Biochemist: The target is Transcription regulator PadR N-terminal domain-containing protein.

Target sequence: MDTTQMLKGLLEGCILKIIQKKTVYGYEMITLLSTYGLNMVSEGSIYPILLKLQKQQLILGEMRPSSEGPKRKYYTLTPSGEAYLQQFEKQWTVISTGVNNIIEKENEG

Starting minibinder: PSRRQREEARAMVRVLLRNYPDNPQVIADMRALIAEELNDPSKSDEEFREFFEDFVAFFGGPEADEVIAEFQ

Structure prediction before any mutation:
Amino acid sequence: MDTTQMLKGLLEGCILKIIQKKTVYGYEMITLLSTYGLNMVSEGSIYPILLKLQKQQLILGEMRPSSEGPKRKYYTLTPSGEAYLQQFEKQWTVISTGVNNIIEKENEG
Amino acid sequence: PSRRQREEARAMVRVLLRNYPDNPQVIADMRALIAEELNDPSKSDEEFREFFEDFVAFFGGPEADEVIAEFQ
């Protein structure tokens, strides 16, 4: 089983949550994911997800000036993105609880 | 792909190499993404240009604005 394939739907929700917490640009998002322990996917996997989320109009990208260096694209959630994130959080709670119950019950026997 | 698209693809790789020189996995994954977009027969020149501008802005670096302006 490919760990990246298992994480694809989860990474979308994680990225949306990070964008909800604060406006970030792409490199910051990669660093934050790693800080939360999600460092098993490449930075190259994250950009295609950002591209998909923009195409689905769940996030908006805006070029902003920087005091140092080039302009960077910062992301914010759209109303559709906020709604998608709320559903992700509800579904993850249900799914993670169920999966953990199955794993723990089998391991306790 | 057109001559312009090939030049834009090379510029994207240059940005990666400048800004992620010690991260070969990022370079490899992004080369694959660029090749996929470059060879997508359903993608117009304008659509590839939008991808080019987004890509350069995402990966940043001191060249980003200059690279984008080069293809204005």
């Amino acid at each position: 089983m490919d760990t990246t394939q298992m994480l694809k739907g989860l990474l979308e929700g994680c990225i949306l949550k990070i964008i909800q917490k604060k406006t970030v640009y792409g490199y910051e998002m990669i660093t934050l994911l790693s800080t939360y322990g999600l460092n098993m996917v490449s930075e190259g996997s994250i950009y295609p997800i950002l591209l998909k989320l923009q195409k689905q109009q769940l996030i908006l990208g805006e070029m902003r000036p920087s005091s140092e260096g080039p302009k960077r694209k910062y992301y914010t959630l759209t109303p559709s993105g906020e709604a998608y994130l709320q559903q992700f959080e509800k579904q993850w709670t249900v799914i993670s609880t169920g999966v953990n119950n199955i794993i723990e019950k089998e391991n306790e026997g | 792909p057109s001559r312009r698209q090939r030049e834009e693809a090379r510029a994207m790789v240059r940005v990666l190499l400048r800004n992620y020189p010690d991260n070969p996995q990022v370079i490899a994954d992004m080369r694959a993404l660029i090749a996929e977009e470059l060879n997508d027969p359903s993608k117009s020149d304008e659509e590839f240009r939008e991808f080019f501008e987004d890509f350069v802005a995402f990966f940043g670096g001191p060249e980003a604005d200059e690279v984008i302006a080069e293809f204005q």

Structural biologist: All structures and effects on binding here are inferred from predictions, not measured.

Biochemist: In the first trial, is binder Pro62 to Lys predicted to improve, impair or maintain binding?

Structural biologist: It is expected to impair it. This loop proline grazes target Pro70, while lysine finds no steady partner. Binder Met30 also loses contact with target Gly44, so proline's rigidity may help position the binder.

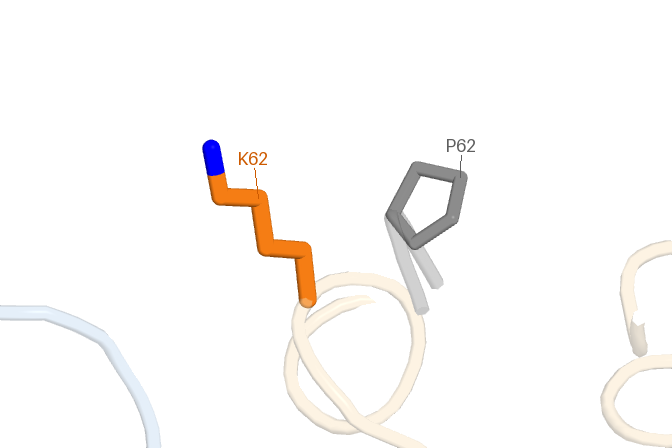
Binder Pro62 to Lys, old side chain gray and new orange, with no target residue (blue in other close-ups) near enough to draw. Only one of the repeated predictions is pictured each time, with dashes for its possible hydrogen bonds; the discussion ignores those that don't recur across predictions.

Biochemist: Does Asp54 to Leu with Ala57 to Val strengthen predicted binding?

Structural biologist: No, it weakens sharply, leaving no reliable pose. In the parent sequence's third helix, Asp54 forms a salt bridge with target Lys73, and Ala57 meets target Met63. Lost polarity or added bulk could be responsible.

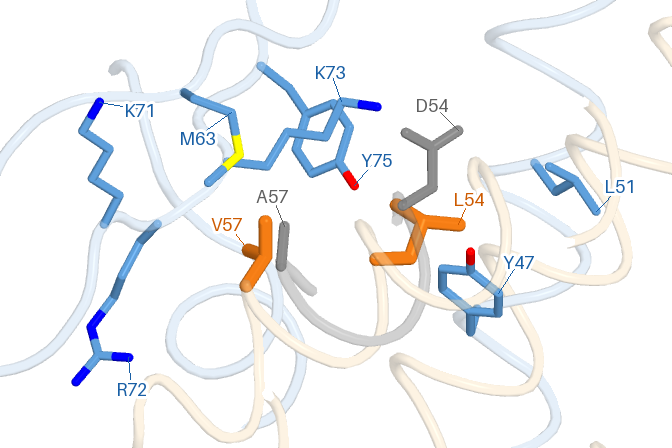
Asp54 to Leu and Ala57 to Val, overlaid on the earlier pose near target Tyr47, Met63 and Lys73.

Biochemist: Is Glu8 to Met with Lys43 to Ile a predicted gain in affinity?

Structural biologist: Yes, predicted affinity improves, and both enter the parent sequence. Position 8, in the first helix, has no steady target contact either way. The binder's loop Lys43 sits near target Lys55, so isoleucine may relieve repulsion without making a contact itself, though the changes aren't tested separately.

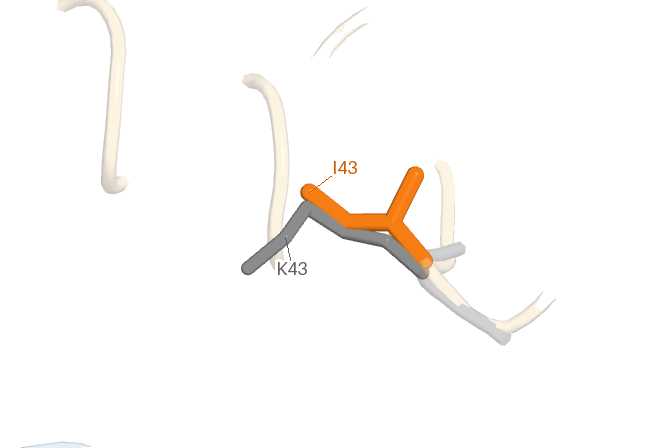
Lys43 to Ile, with no target residue close enough to draw.

Biochemist: What is your estimate for Glu37 to Ala with Phe59 to Met?

Structural biologist: Predicted binding is much impaired, and the binder can't be placed reliably. The pair removes the second helix's salt bridge to target Lys55 and a third-helix ring lying against target Glu43 and Tyr47. Either loss could matter.

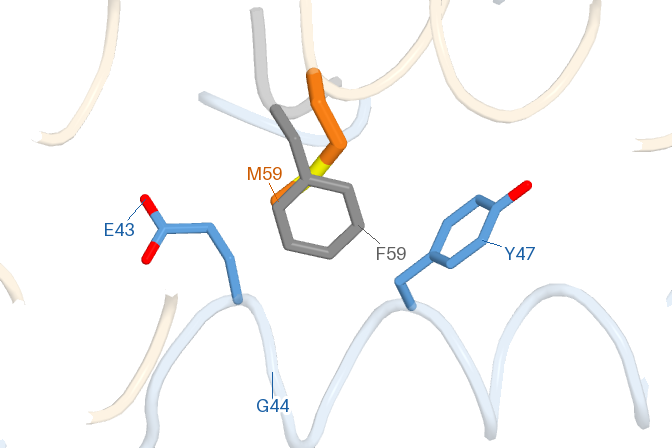
Phe59 to Met beside target Glu43, Gly44 and Tyr47.

Biochemist: Does Leu33 to Met with Phe55 to Trp bring stronger modelled binding?

Structural biologist: No, it weakens. In the second helix, methionine keeps leucine's contacts with target Tyr47 and Leu51 and adds Pro48. In the third, either ring at 55 rests on Tyr47. These contacts don't explain the decline.

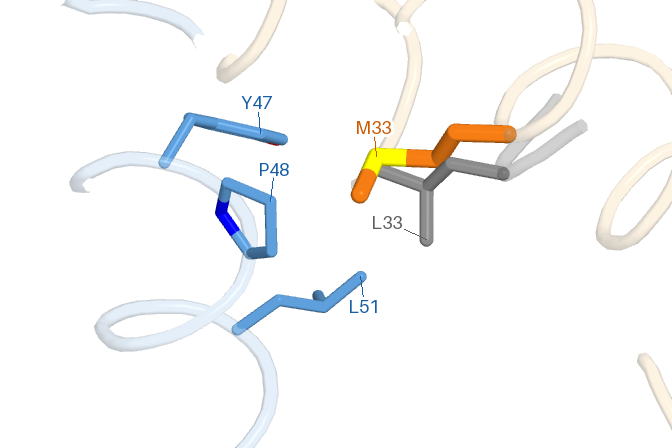
Leu33 to Met beside target Tyr47, Pro48 and Leu51.

Biochemist: Is Tyr20 to Ser with Asp54 to Asn expected to raise affinity?

Structural biologist: No, predicted affinity falls steeply, with no dependable pose. The binder's loop Tyr20 leans on target Glu43, while its Asp54 hydrogen-bonds to target Tyr47 and pairs with Lys73. Serine gives up the ring and asparagine the charge, and I can't separate their effects.

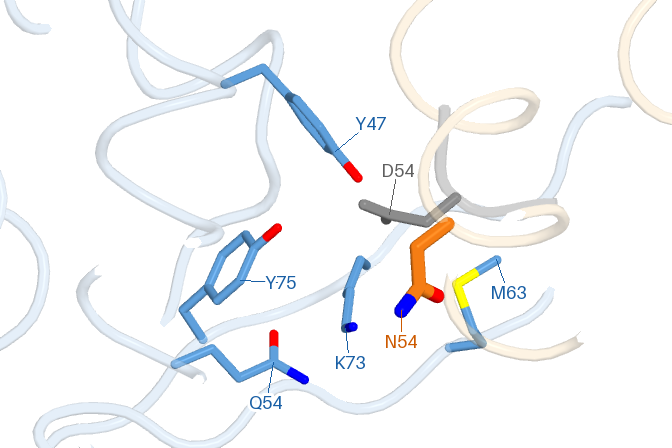
Asp54 to Asn near target Tyr47, Met63 and Lys73.

Biochemist: Would Met30 to Arg help, hurt or make no difference?

Structural biologist: It is predicted to hurt a great deal, and no convincing complex emerges. From the second helix, methionine covers target Gly44 and Pro48. That patch offers no charged partner, so burying arginine there is probably costly.

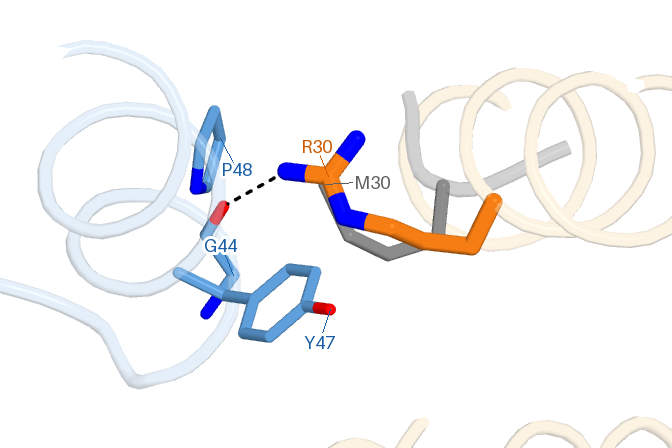
Met30 to Arg beside target Gly44, Tyr47 and Pro48.

Biochemist: Does Tyr20 to Asn with Asp54 to Gln tighten predicted binding?

Structural biologist: No, it weakens greatly, and the pose becomes uncertain. Again the binder loses both the ring against target Glu43 and the charge facing target Lys73. These amides apparently can't substitute together, but neither position is isolated.

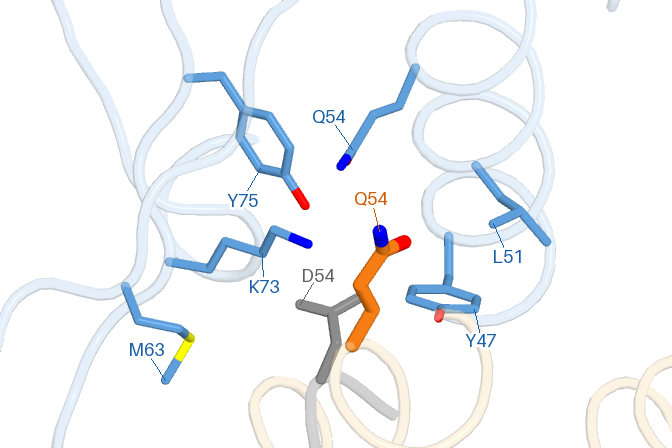
Asp54 to Gln near target Tyr47, Met63 and Lys73.

Biochemist: Is Val26 to Leu with Glu63 to Asn a gain in computed affinity?

Structural biologist: Yes, it improves, and both are carried forward. Binder position 26, in the second helix, touches target Gly44 before and after, while loop position 63 has no steady partner. Elsewhere, binder Glu37, Glu50 and Ala57 gain contacts with target Leu51, Met63 and Pro70, respectively. Binder Asp54 loses its packing against Tyr47 and its salt bridge to Lys73. The binder may settle differently, through either change.

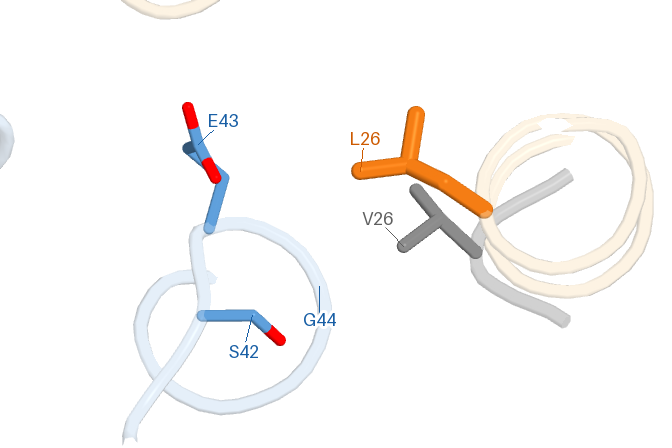
Val26 to Leu beside target Ser42, Glu43 and Gly44.

Biochemist: How would you expect Phe51 to Met with Ala64 to Leu to affect binding?

Structural biologist: They are predicted to impair it. In the third helix, Phe51 lies against target Tyr47, whereas methionine meets target Leu51 instead. Position 64, in the fourth helix, keeps touching target Pro70. Binder Ala57 loses Pro70, and binder Asp54 gains a hydrogen bond to target Tyr75. Lost aromatic packing is one plausible cause.

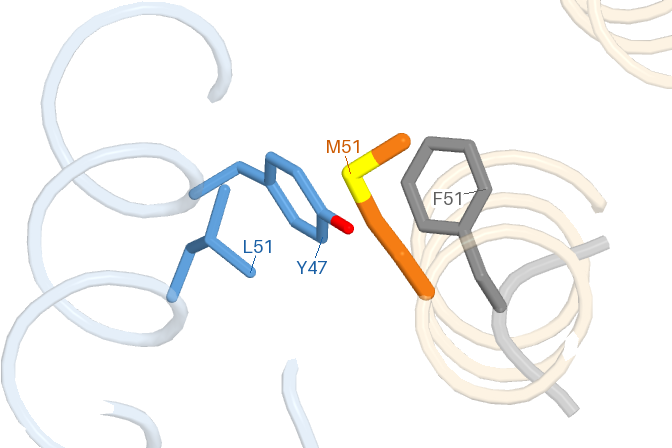
Phe51 to Met beside target Tyr47 and Leu51.

Biochemist: Does Glu37 to Leu give stronger predicted binding than the parent sequence?

Structural biologist: No, far weaker. Glutamate rests against target Leu51 and forms a salt bridge with Lys55, while leucine only brushes Leu51. Binder Glu50 also loses target Met63, although binder Asp54 and Phe55 gain contacts with Tyr47. The charge pair seems important, which also fits the earlier trial containing alanine here.

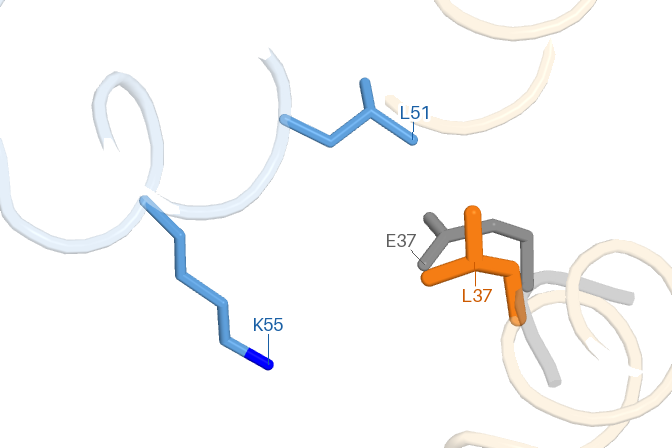
Glu37 to Leu beside target Leu51 and Lys55.

Biochemist: Is Asp65 to Trp predicted to increase affinity?

Structural biologist: No, it is about unchanged, so aspartate stays. Both side chains reach from the fourth helix to the target's loop at Gly69 and Pro70. The large ring finds no additional partner.

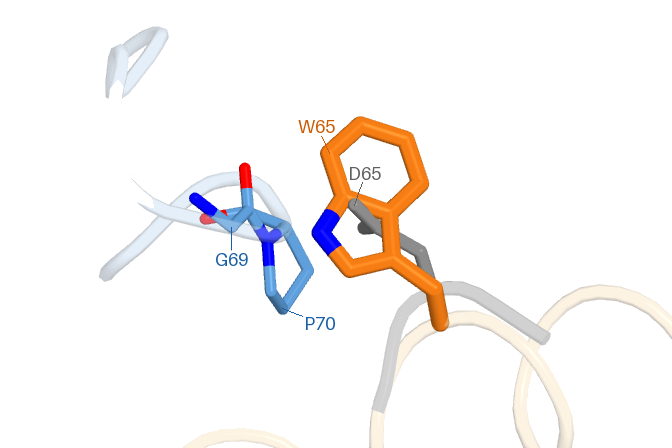
Asp65 to Trp beside target Gly69 and Pro70.

Biochemist: What is the likely effect of Asp54 to Ser?

Structural biologist: It is predicted to improve binding, and joins the parent sequence. Serine keeps the hydrogen bond to target Tyr47 and the contact with Lys73, but leaves Met63. Binder Ala57 switches from target Pro70 to Met63, binder Phe51 gains target Leu51, and binder Asp65 hydrogen-bonds to the backbone of target Lys71. Binder Glu37 and Glu50 lose their packing. So the charge at 54 appears dispensable, and a smaller polar group may let the helix sit better.

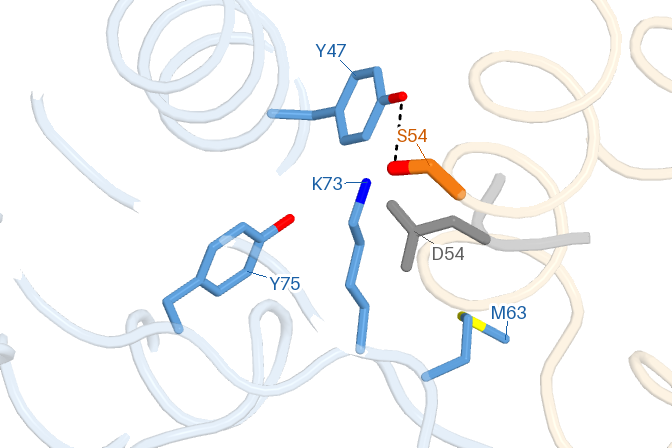
Asp54 to Ser among target Tyr47, Met63, Lys73 and Tyr75.

Biochemist: Does Leu17 to Glu with Glu46 to Ala strengthen modelled binding?

Structural biologist: No, it roughly matches the parent sequence, which stays as it is. These positions, in the binder's first and third helices, have no lasting target contact before or after.

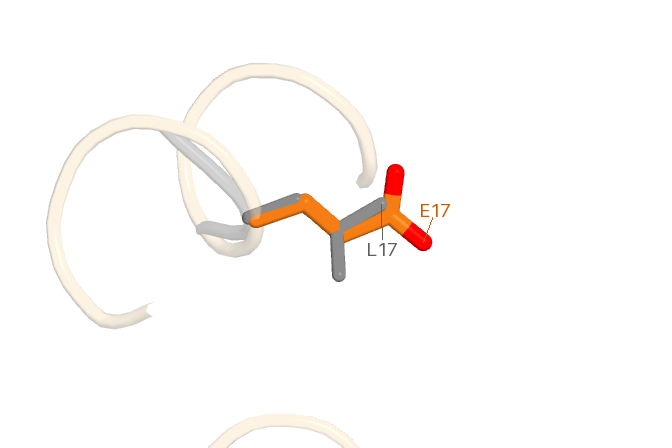
Leu17 to Glu, with no target residue near enough to show.

Biochemist: Is Val13 to Ile with Leu17 to Glu a predicted affinity gain?

Structural biologist: No, predicted affinity is essentially unchanged, and neither is kept. Neither first-helix position engages the target steadily in either form. Binder Phe59 picks up target Glu43, without evident benefit.

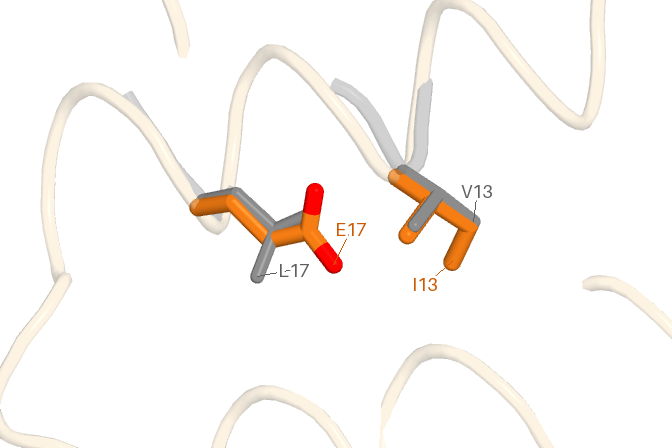
Val13 to Ile and Leu17 to Glu, with no target residue within drawing range.

Biochemist: Would Leu33 to Trp with Ala57 to Asp improve, impair or maintain predicted binding?

Structural biologist: They are expected to impair it severely, leaving no trustworthy pose. Binder Leu33 fits against target Tyr47 and Leu51, where tryptophan may be too large. Binder Ala57 touches target Met63, a nonpolar neighbor that probably suits aspartate poorly. Either could account for it.

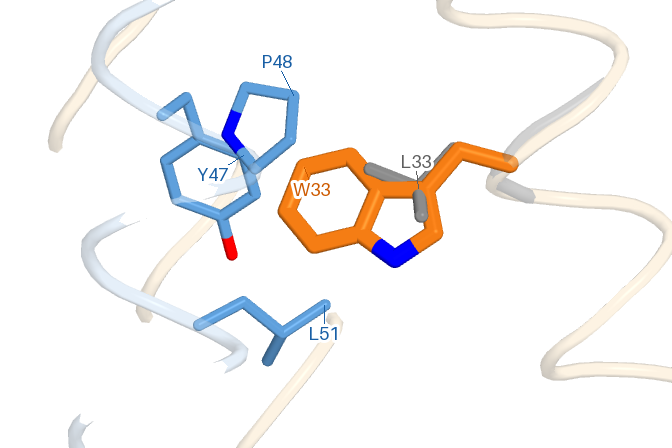
Leu33 to Trp, overlaid on the earlier pose near target Tyr47, Pro48 and Leu51.

Biochemist: Does Phe55 to Trp with Asp65 to Glu bring stronger predicted binding?

Structural biologist: No, it weakens. Tryptophan still touches target Tyr47, but the binder's backbone hydrogen bond to it disappears. Glutamate lies against target Gly69 and Pro70 without aspartate's bond to the Lys71 backbone. Binder Ala57 loses target Met63, while binder Glu37 and Glu50 regain packing. The lost hydrogen bonds may outweigh those gains.

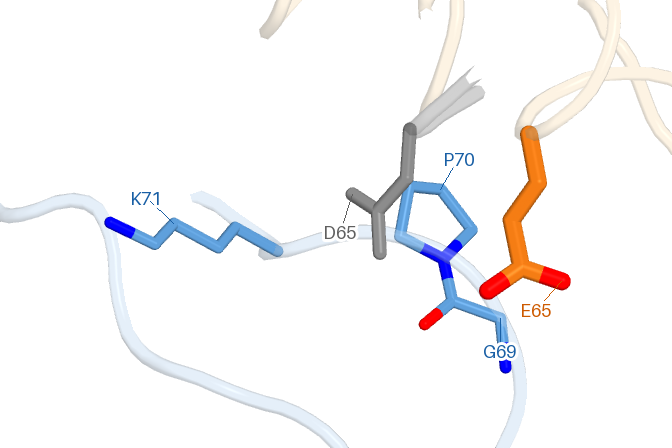
Asp65 to Glu beside target Gly69, Pro70 and Lys71.

Biochemist: Which design comes out best overall?

Structural biologist: The one carrying Glu8 to Met, Val26 to Leu, Lys43 to Ile, Asp54 to Ser and Glu63 to Asn. It is predicted to bind far better than the start, with a confidently modelled interface.

Final sequence: PSRRQREMARAMVRVLLRNYPDNPQLIADMRALIAEELNDPSISDEEFREFFESFVAFFGGPNADEVIAEFQ

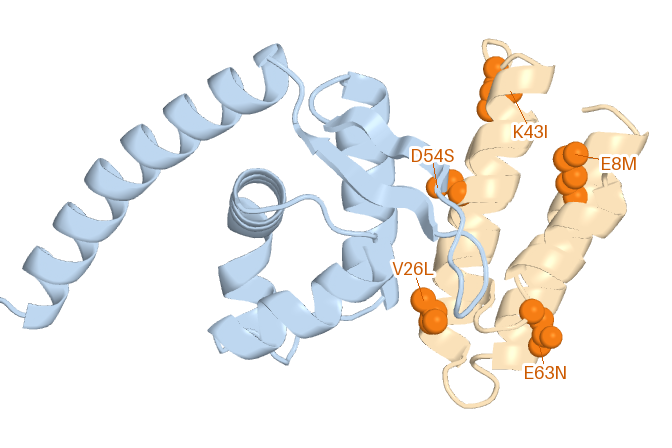
The final complex, target pale blue and binder pale orange, with side chains that differ from the start as orange spheres.

Biochemist: What does this target want from a binder?

Structural biologist: The predictions favor a nonpolar, largely aromatic cluster around target Tyr47, built from binder Leu33, Phe51, Phe55, Phe58 and Phe59, with a small hydrogen-bonding side chain at 54. Around it, they favor binder Glu37 paired with target Lys55, and a nonpolar Met30 against target Pro48. The best design also keeps Tyr20 on target Glu43, a small Ala57 on target Met63, and Ala64 and Asp65 along the target's Pro70 loop, although 65 tolerates tryptophan.

They disfavor arginine at binder position 30, losing the acid at 37, and lysine in place of Pro62. Less certainly, because those changes come in pairs, they argue against a positive charge at 43, larger side chains at 33, 55 or 57, and removing the rings at 20, 51 or 59.